An antibody Fv against a DUF6894 domain-containing protein

The starting design is an antibody Fv that sits with its long CDR-H3 loop across the strands and a neighbouring helix of a DUF6894 domain-containing protein from Neorhizobium sp. JUb45. All structures and binding effects here are computed, not measured. Numbering is sequential along each chain.

Target: MPKFYFHLRDGQDLAADPEGAEFESLEAARKEAINSARELLSQRILRGDVVDGQAFELTSEDGTVAVIVRFKDVMRLE

Starting design: VH: QVQLVQSGPEVKKPGASVKVSCKASGYTRTIRLISWVRQAPGQGLEWLGWISPKDGETNYAQKFQGRVTMTTDTSTSTASMELRSLRSDDTAVYYCARTLQIFKLKKLTFKPTSFDPWGQGTLVTVSS VL: DIQMTQSPVSLSASVGDRVTITCRASQSSSYSPNWYQQKPGRAPKLLIYYRNTLGTGGPSRFSGRGSETEFSLTISSLQPEDFATYYCQQGYDDTFTFGQGTKLEIK

Predicted complex (target, then binder):
């Protein structure tokens, strides 16, 4: 099963995911990134935190960024 | 871009206390934790602890537990570290630093790991 | 706490040389150490964070390698501004320990 690292980007700062996780596919990992972003957003909103400019950079074992999931894109705002 | 500017040098006698301050500017919203690290003359680096400006939570190195108090003042974007019962071997340059984090996906939690940027340092001299 | 042991304690090298500094951890950890550069009279500067990934603040001639307990920092082509002391640093169990430092002198 392919392994992906969910590095959290915030501007020039990166909170690296040193462990990563195995998924059936990139699409499965992308779905998890969307769900994880929504959960983090809900927790930050409850605490009154700033949530601007964050994204997951789903990174393969070879260091290639396969998918970027921007936190602003996982919300429905009009 | 976060910048950290520290208070000026201090000279103290054994048994006294010292308080060093660290004022943050720039993109301060990225500051989750502030650590304090010291360096005795000609020596390496030693971590004292961190403080979370959001809620005042602290984690002190065991060696300093009971002697150190860290505080923040969000209205002035200032972190402070007080070291009590000073001894001559507390003579050092004291640095504040933003503590960076790693992300742990399994529990959606963050763990502190590294320090960037650092303040310019504050020399504290303890002598009789 | 994890003890971090650096070697060598000091070294001299010429501009253009490849140099390697090593760091040994007393215990294995899933987290690679960070590397800092410190010039005299200045605060440390973060060079390498997150395993062997080049940080946004470090020149590409710096690279980190290693796993488990044995790690290294390599400068591929030494420049005059690389004269400094280098520290490795490990976070474990919410504590932080640094190596004792390696002083790099330019011949």
């Amino acid at each position: 099963m392919p392994k992906f690292y969910f590095h959290l980007r915030d501007g020039q700062d990166l909170a690296a995911d040193p462990e990563g996780a195995e998924f059936e596919s990139l699409e499965a990992a992308r779905k998890e990134a969307i769900n994880s972003a929504r959960e983090l957003l809900s927790q930050r909103i409850l605490r009154g935190d700033v949530v601007d400019g964050q994204a997951f950079e789903l990174t393969s074992e070879d260091g290639t960024v396969a998918v970027i999931v921007r936190f602003k894109d996982v919300m429905r705002l009009e | 871009q976060v910048q950290l500017v520290q208070s000026g040098p201090e000279v103290k006698k054994p048994g006294a206390s010292v308080k060093v301050s660290c004022k943050a500017s720039g993109y301060t919203r990225t500051i989750r934790l502030i650590s304090w690290v010291r360096q005795a003359p000609g020596q390496g680096l030693e971590w004292l602890g961190w403080i979370s400006p959001k809620d005042g939570e602290t984690n002190y190195a065991q060696k300093f537990q009971g002697r150190v108090t860290m505080t923040t003042d969000t209205s002035t974007s200032t972190a402070s570290m007080e070291l009590r019962s000073l001894r001559s071997d507390d003579t050092a340059v004291y640095y504040c630093a933003r503590t960076l984090q790693i992300f742990k996906l399994k529990k959606l939690t963050f763990k502190p790991t590294s320090f960037d940027p650092w303040g310019q340092g504050t020399l504290v001299t303890v002598s009789s | 706490d994890i003890q971090m042991t650096q070697s060598p304690v000091s070294l001299s090298a010429s501009v253009g040389d490849r140099v390697t500094i090593t760091c040994r951890a007393s215990q294995s950890s899933s987290y690679s150490p960070n590397w800092y550069q410190q010039k005299p009279g200045r605060a440390p500067k973060l060079l390498i964070y997150y395993r062997n990934t080049l940080g946004t603040g470090g020149p590409s001639r710096f690279s980190g390698r290693g796993s488990e307990t044995e790690f290294s920092l390599t400068i591929s082509s030494l420049q005059p501004e690389d004269f400094a002391t280098y520290y490795c640093q490990q976070g474990y169990d919410d504590t932080f320990t640094f190596g004792q430092g390696t002083k790099l002198e330019i011949k």

In CDR-H3, heavy-chain Phe103 rests against target Phe6, Ala15, Leu40 and Phe56, and its backbone hydrogen-bonds to that of target Ala16. Heavy-chain Leu105 and Phe110 also meet the strands, and Leu108 meets the helix. Heavy-chain Ile102 and light-chain Tyr31 and Tyr50 gather around target Pro18. Heavy-chain Arg29, Lys54, Arg98 and Lys104 form salt bridges with target Asp10, Asp49, Asp13 and Glu19, respectively. Each step mutates the incumbent, the best design so far.

1. Heavy-chain F103M + light-chain Y31I + Y50Q ranks far worse than the start. Aromatic rings disappear from both the hydrophobic patch around target Phe6 and the Pro18 loop. No reliable pose emerges, so lost packing is only a plausible cause.

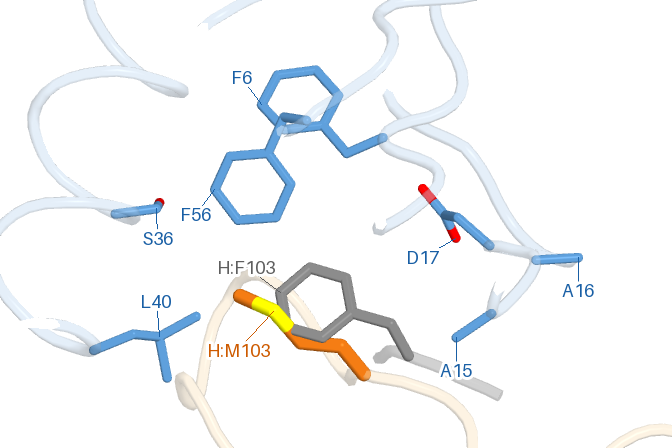
Heavy-chain F103M near target Phe6, Leu40 and Phe56, with the old side chain gray, the new one orange and target residues blue. Here and below, any dashes link polar atoms that lie close in one sampled model; only those that persist from model to model count as bonds in the text.

2. Heavy-chain T28G + K54N is a predicted gain and becomes the incumbent. Gly28 grazes target Gln12, where threonine had no stable contact, and Asn54 gives up the salt bridge to target Asp49. Heavy-chain Tyr27 now lies against target Gln12 and hydrogen-bonds to Asp13. Glycine may let CDR-H1 settle closer, though neither mutation is tested alone.

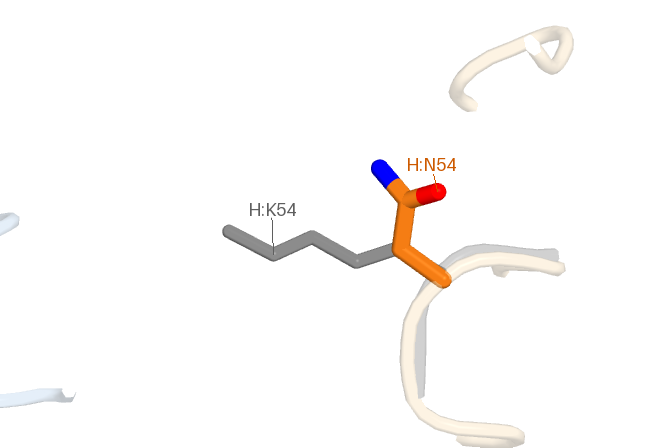
Heavy-chain K54N, with the old binder overlaid on the new pose and no target residue near enough to draw.

3. Heavy-chain F110T + P112L is strongly disfavored by the calculation, which cannot place the variant with confidence. Phe110 had covered target Leu8 and Ala15, while Pro112 had no lasting contact. Threonine may be too small, or losing proline may loosen the loop.

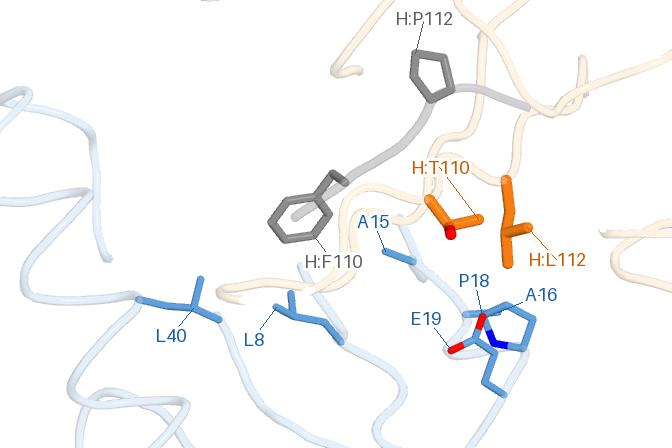
Heavy-chain F110T + P112L overlaid on the earlier pose, near target Leu8, Ala15 and Leu40.

4. Heavy-chain F103Q + L105G + light-chain Y50R brings a large predicted loss and no dependable pose. Both heavy-chain residues had leaned on target Phe6, and the tyrosine on target Pro18. Polar or absent side chains probably suit these nonpolar surfaces poorly.

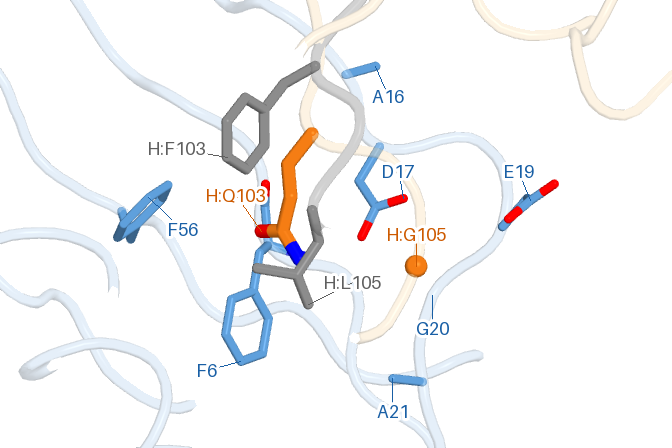
Heavy-chain F103Q + L105G beside target Phe6, Ala16 and Phe56.

5. With heavy-chain R98N + I102S, the modelled interface deteriorates sharply. Ser102 still meets target Pro18, but the short, neutral Asn98 loses the salt bridge to target Asp13. Heavy-chain Tyr27 also loses its Gln12 packing and Asp13 hydrogen bond on the target, suggesting that these contacts support one another.

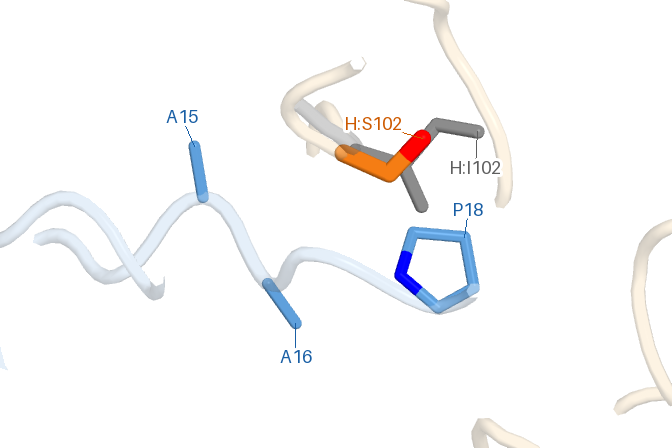
Heavy-chain I102S with target Ala15, Ala16 and Pro18.

6. Heavy-chain F103M + F110L is much less likely to bind, by the model. Met103 keeps the backbone hydrogen bond but trades target Phe6, Ala15, Leu40 and Phe56 for Leu8 and Asp17. Leu110 holds target Leu8 and loses Ala15. Hydrophobicity alone apparently cannot replace the broad rings.

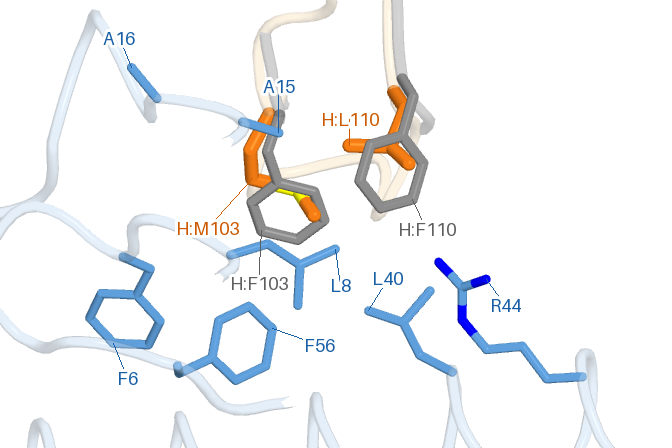
Heavy-chain F103M + F110L among target Phe6, Leu8, Ala15 and Phe56.

7. Heavy-chain Y27R + K104F + L108I ranks far worse. Phe104 adds packing against target Pro18 and Glu19, and Ile108 retains the helix contacts. Arg27, however, only brushes target Gln12 and loses the hydrogen bond to Asp13, which may outweigh the added packing.

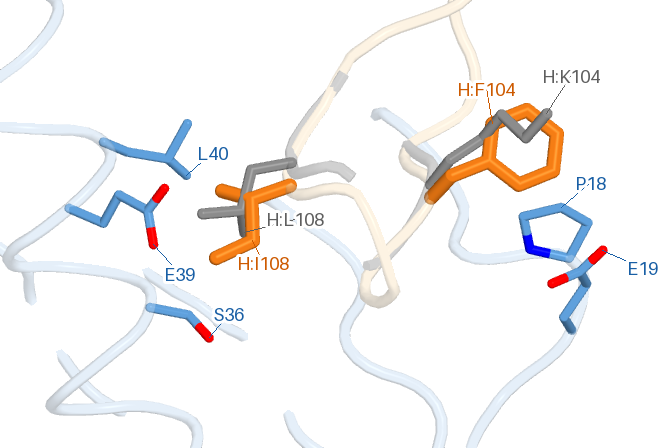
Heavy-chain L108I + K104F with target Pro18, Glu19, Ser36 and Glu39.

8. The calculation strongly disfavors heavy-chain R98L + I102W + light-chain Y49T. Trp102 spreads over target Ala15 and Asp17 to Glu19, while Thr49 loses a faint contact with target Ala16. The pose shifts, and although CDR-H1 finds new contacts, target Asp13 loses its bonds to heavy-chain Arg98 and Tyr27, as in step 5.

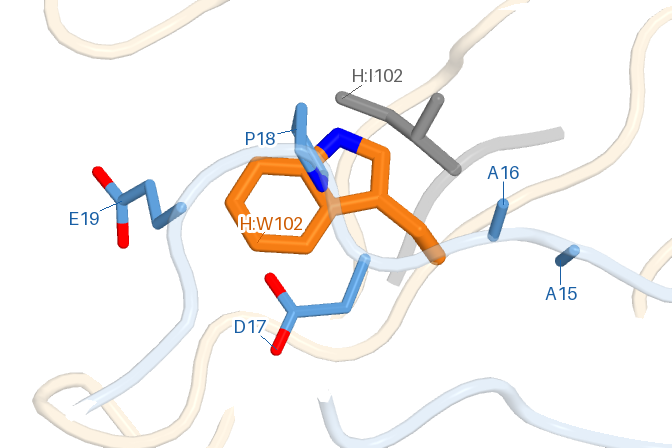
Heavy-chain I102W beside target Ala15 through Glu19.

9. Heavy-chain R29Y + L108V + light-chain Y49P gives a large predicted loss. Val108 still reaches the helix, but positions 29 and 49 lose their marginal contacts, the pose moves, and heavy-chain Tyr27 slips off target Gln12. Proline might distort the framework next to CDR-L2.

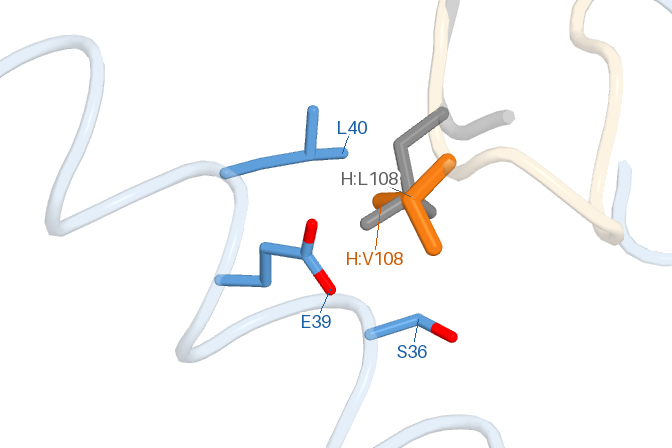
Heavy-chain L108V facing target Ser36, Glu39 and Leu40.

10. Heavy-chain G26R + F103I ranks far below the incumbent, with no trustworthy pose. The Gly26 backbone had hydrogen-bonded to target Gln12. Arginine may restrict that backbone, and branched isoleucine may fit poorly where the flat ring met target Phe6 and Phe56.

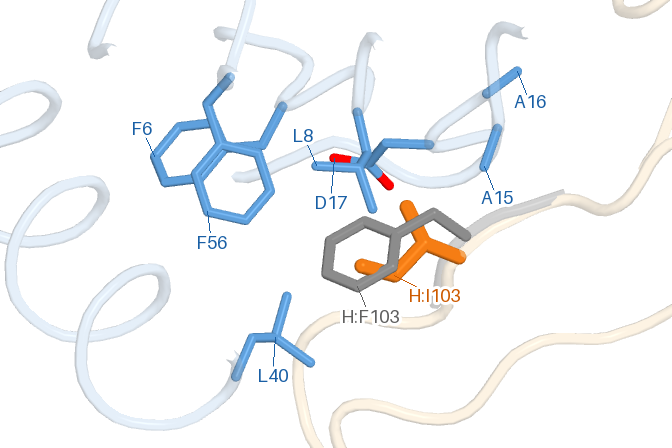
Heavy-chain F103I near target Phe6, Leu8, Leu40 and Phe56.

11. Heavy-chain R29G + L108F + light-chain Y49F is far less likely to bind, by the model. Phe108 meets the same helix residues as leucine, and heavy-chain Phe110 gains target Leu40. Only glancing contacts at positions 29 and 49 vanish, so the contacts do not explain a drop this large.

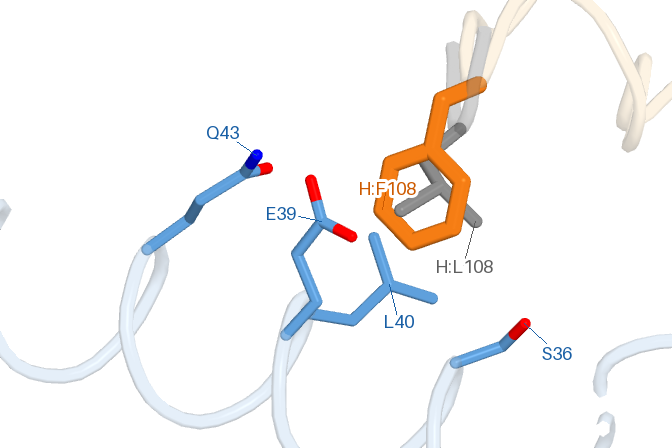
Heavy-chain L108F with target Ser36, Glu39, Leu40 and Gln43.

12. Heavy-chain Q101L + L105T is heavily disfavored, and its pose is unresolved. Gln101 had skimmed target Leu14 to Ala16, and Leu105 had covered target Phe6. The smaller, more polar threonine may leave that ring exposed.

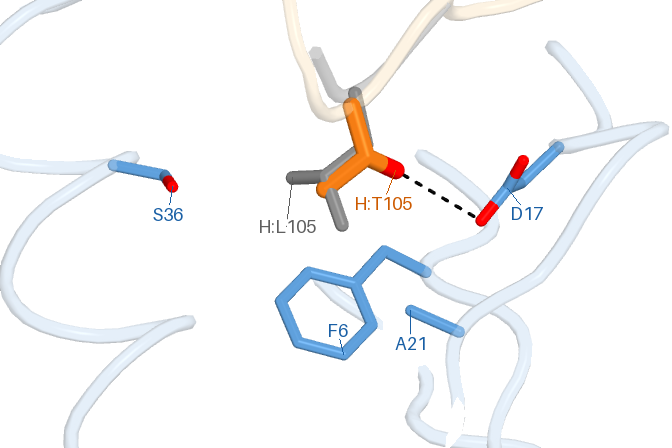
Heavy-chain L105T near target Phe6, Asp17 and Ala21.

13. Heavy-chain K104R + light-chain T53V + L54H ranks better and is carried forward as the incumbent. Val53 newly brushes target Ala16, while Arg104 and His54 lack even the faint contacts of their predecessors. These small changes do not explain the gain, which may come from how neighbouring residues settle.

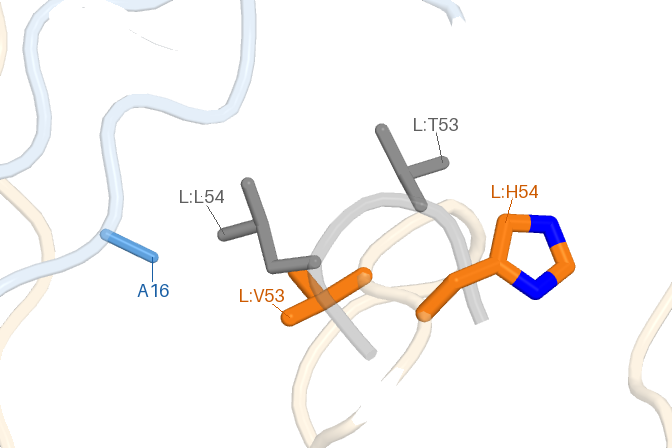
Light-chain L54H + T53V near target Ala16, with the old binder overlaid on the new pose.

14. Heavy-chain P53S + N54R + light-chain S32F is a predicted loss. Arg54 restores a salt bridge to target Asp49, and the other two positions stay out of steady contact. Either the bridge is worth little or changes in loop shape outweigh it.

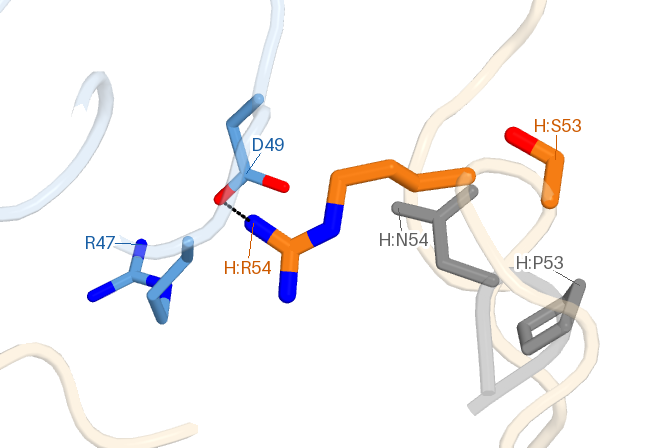
Heavy-chain N54R + P53S with target Arg47 and Asp49.

15. Under heavy-chain L100E + Q101R + L108R, the modelled interface deteriorates greatly. Arg108 adds salt bridges to target Glu32 and Glu39, and contacts at positions 100 and 101 are unchanged, but light-chain Tyr31 loses its hydrogen bond to target Glu19. The new charges may unsettle CDR-H3 or be costly to strip of water.

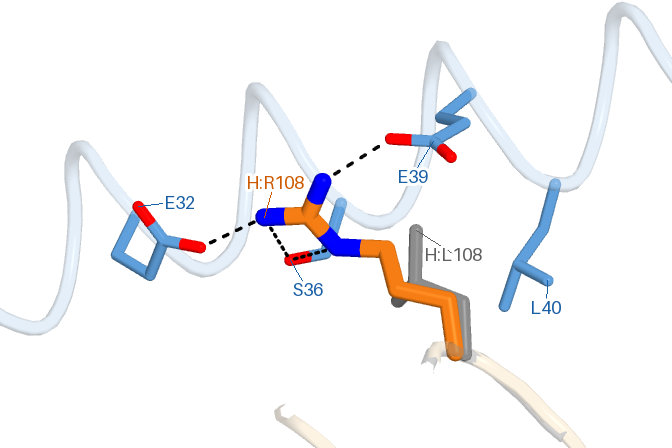
Heavy-chain L108R beside target Glu32, Ser36 and Glu39.

16. Heavy-chain N54R + K111R ranks about level with the incumbent, which stays. This time Arg54 merely grazes target Asp10 and Asp13, and position 111 still has no stable contact. A positive charge at 54 seems to offer little.

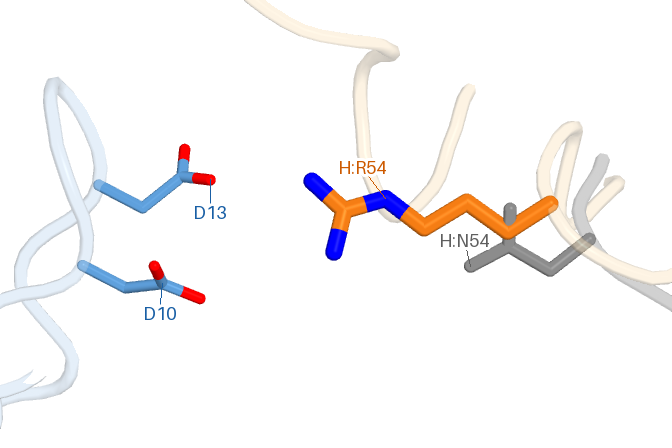
Heavy-chain N54R near target Asp10 and Asp13.

17. Heavy-chain G26T + I102W + light-chain Y50L is disfavored by the calculation. Thr26 loses the backbone hydrogen bond to target Gln12, while Trp102 keeps contact with target Pro18. Leu50, with neither ring nor hydroxyl, moves to target Ala16 and gives up packing and a hydrogen bond at Pro18.

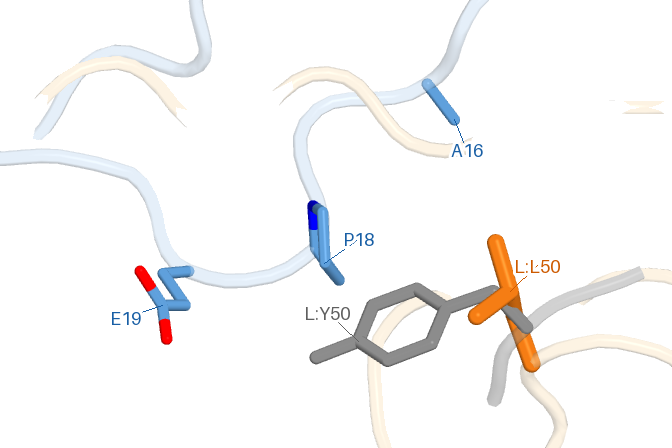
Light-chain Y50L with target Ala16, Pro18 and Glu19.

18. Heavy-chain I102L + F103L produces a large predicted loss. Leu102 slides from target Pro18 to Ala16. Leu103 keeps the backbone hydrogen bond but packs only against target Phe56, and heavy-chain Leu108 leaves target Ser36. Leucine appears too small to span this patch.

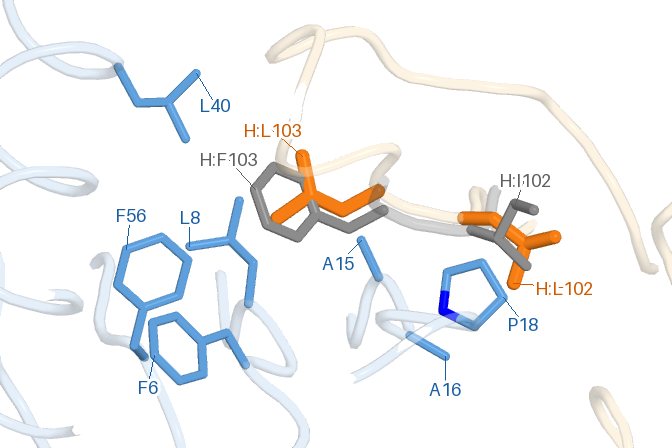
Heavy-chain F103L + I102L among target Phe6, Ala16, Pro18 and Phe56.

The best design comes from step 13 and carries heavy-chain T28G + K54N + K104R and light-chain T53V + L54H. It ranks far better than the start, and its interface is predicted with moderate confidence.

Final design: VH: QVQLVQSGPEVKKPGASVKVSCKASGYGRTIRLISWVRQAPGQGLEWLGWISPNDGETNYAQKFQGRVTMTTDTSTSTASMELRSLRSDDTAVYYCARTLQIFRLKKLTFKPTSFDPWGQGTLVTVSS VL: DIQMTQSPVSLSASVGDRVTITCRASQSSSYSPNWYQQKPGRAPKLLIYYRNVHGTGGPSRFSGRGSETEFSLTISSLQPEDFATYYCQQGYDDTFTFGQGTKLEIK

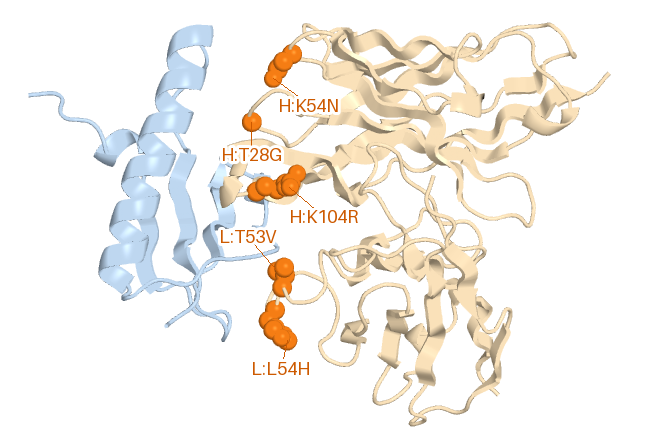
The final complex, with the target pale blue, the binder pale orange and side chains that differ from the start as orange spheres.

The predictions favor a hydrophobic CDR-H3 with phenylalanine at heavy-chain 103, spanning target Phe6, Leu8, Ala15, Leu40 and Phe56 while its backbone pairs with Ala16. Around it they favor an aromatic ring at heavy-chain 110 and leucines at 105 and 108. Every variant that replaces one of these ranks far worse, although each also carries other mutations.

At the edges, the calculation prefers heavy-chain Arg98 and Tyr27 bonded to target Asp13, Arg29 paired with target Asp10, and glycines at 26 and 28 offering their backbones to target Gln12. The target stretch from Leu14 to Glu19 is best served by heavy-chain Ile102 and light-chain Tyr31, Tyr49 and Tyr50, the tyrosines combining packing with hydrogen bonds. The predictions argue against shrinking the central rings, making the hydrophobic loop residues polar, or counting on extra salt bridges to target Asp49 or the helix.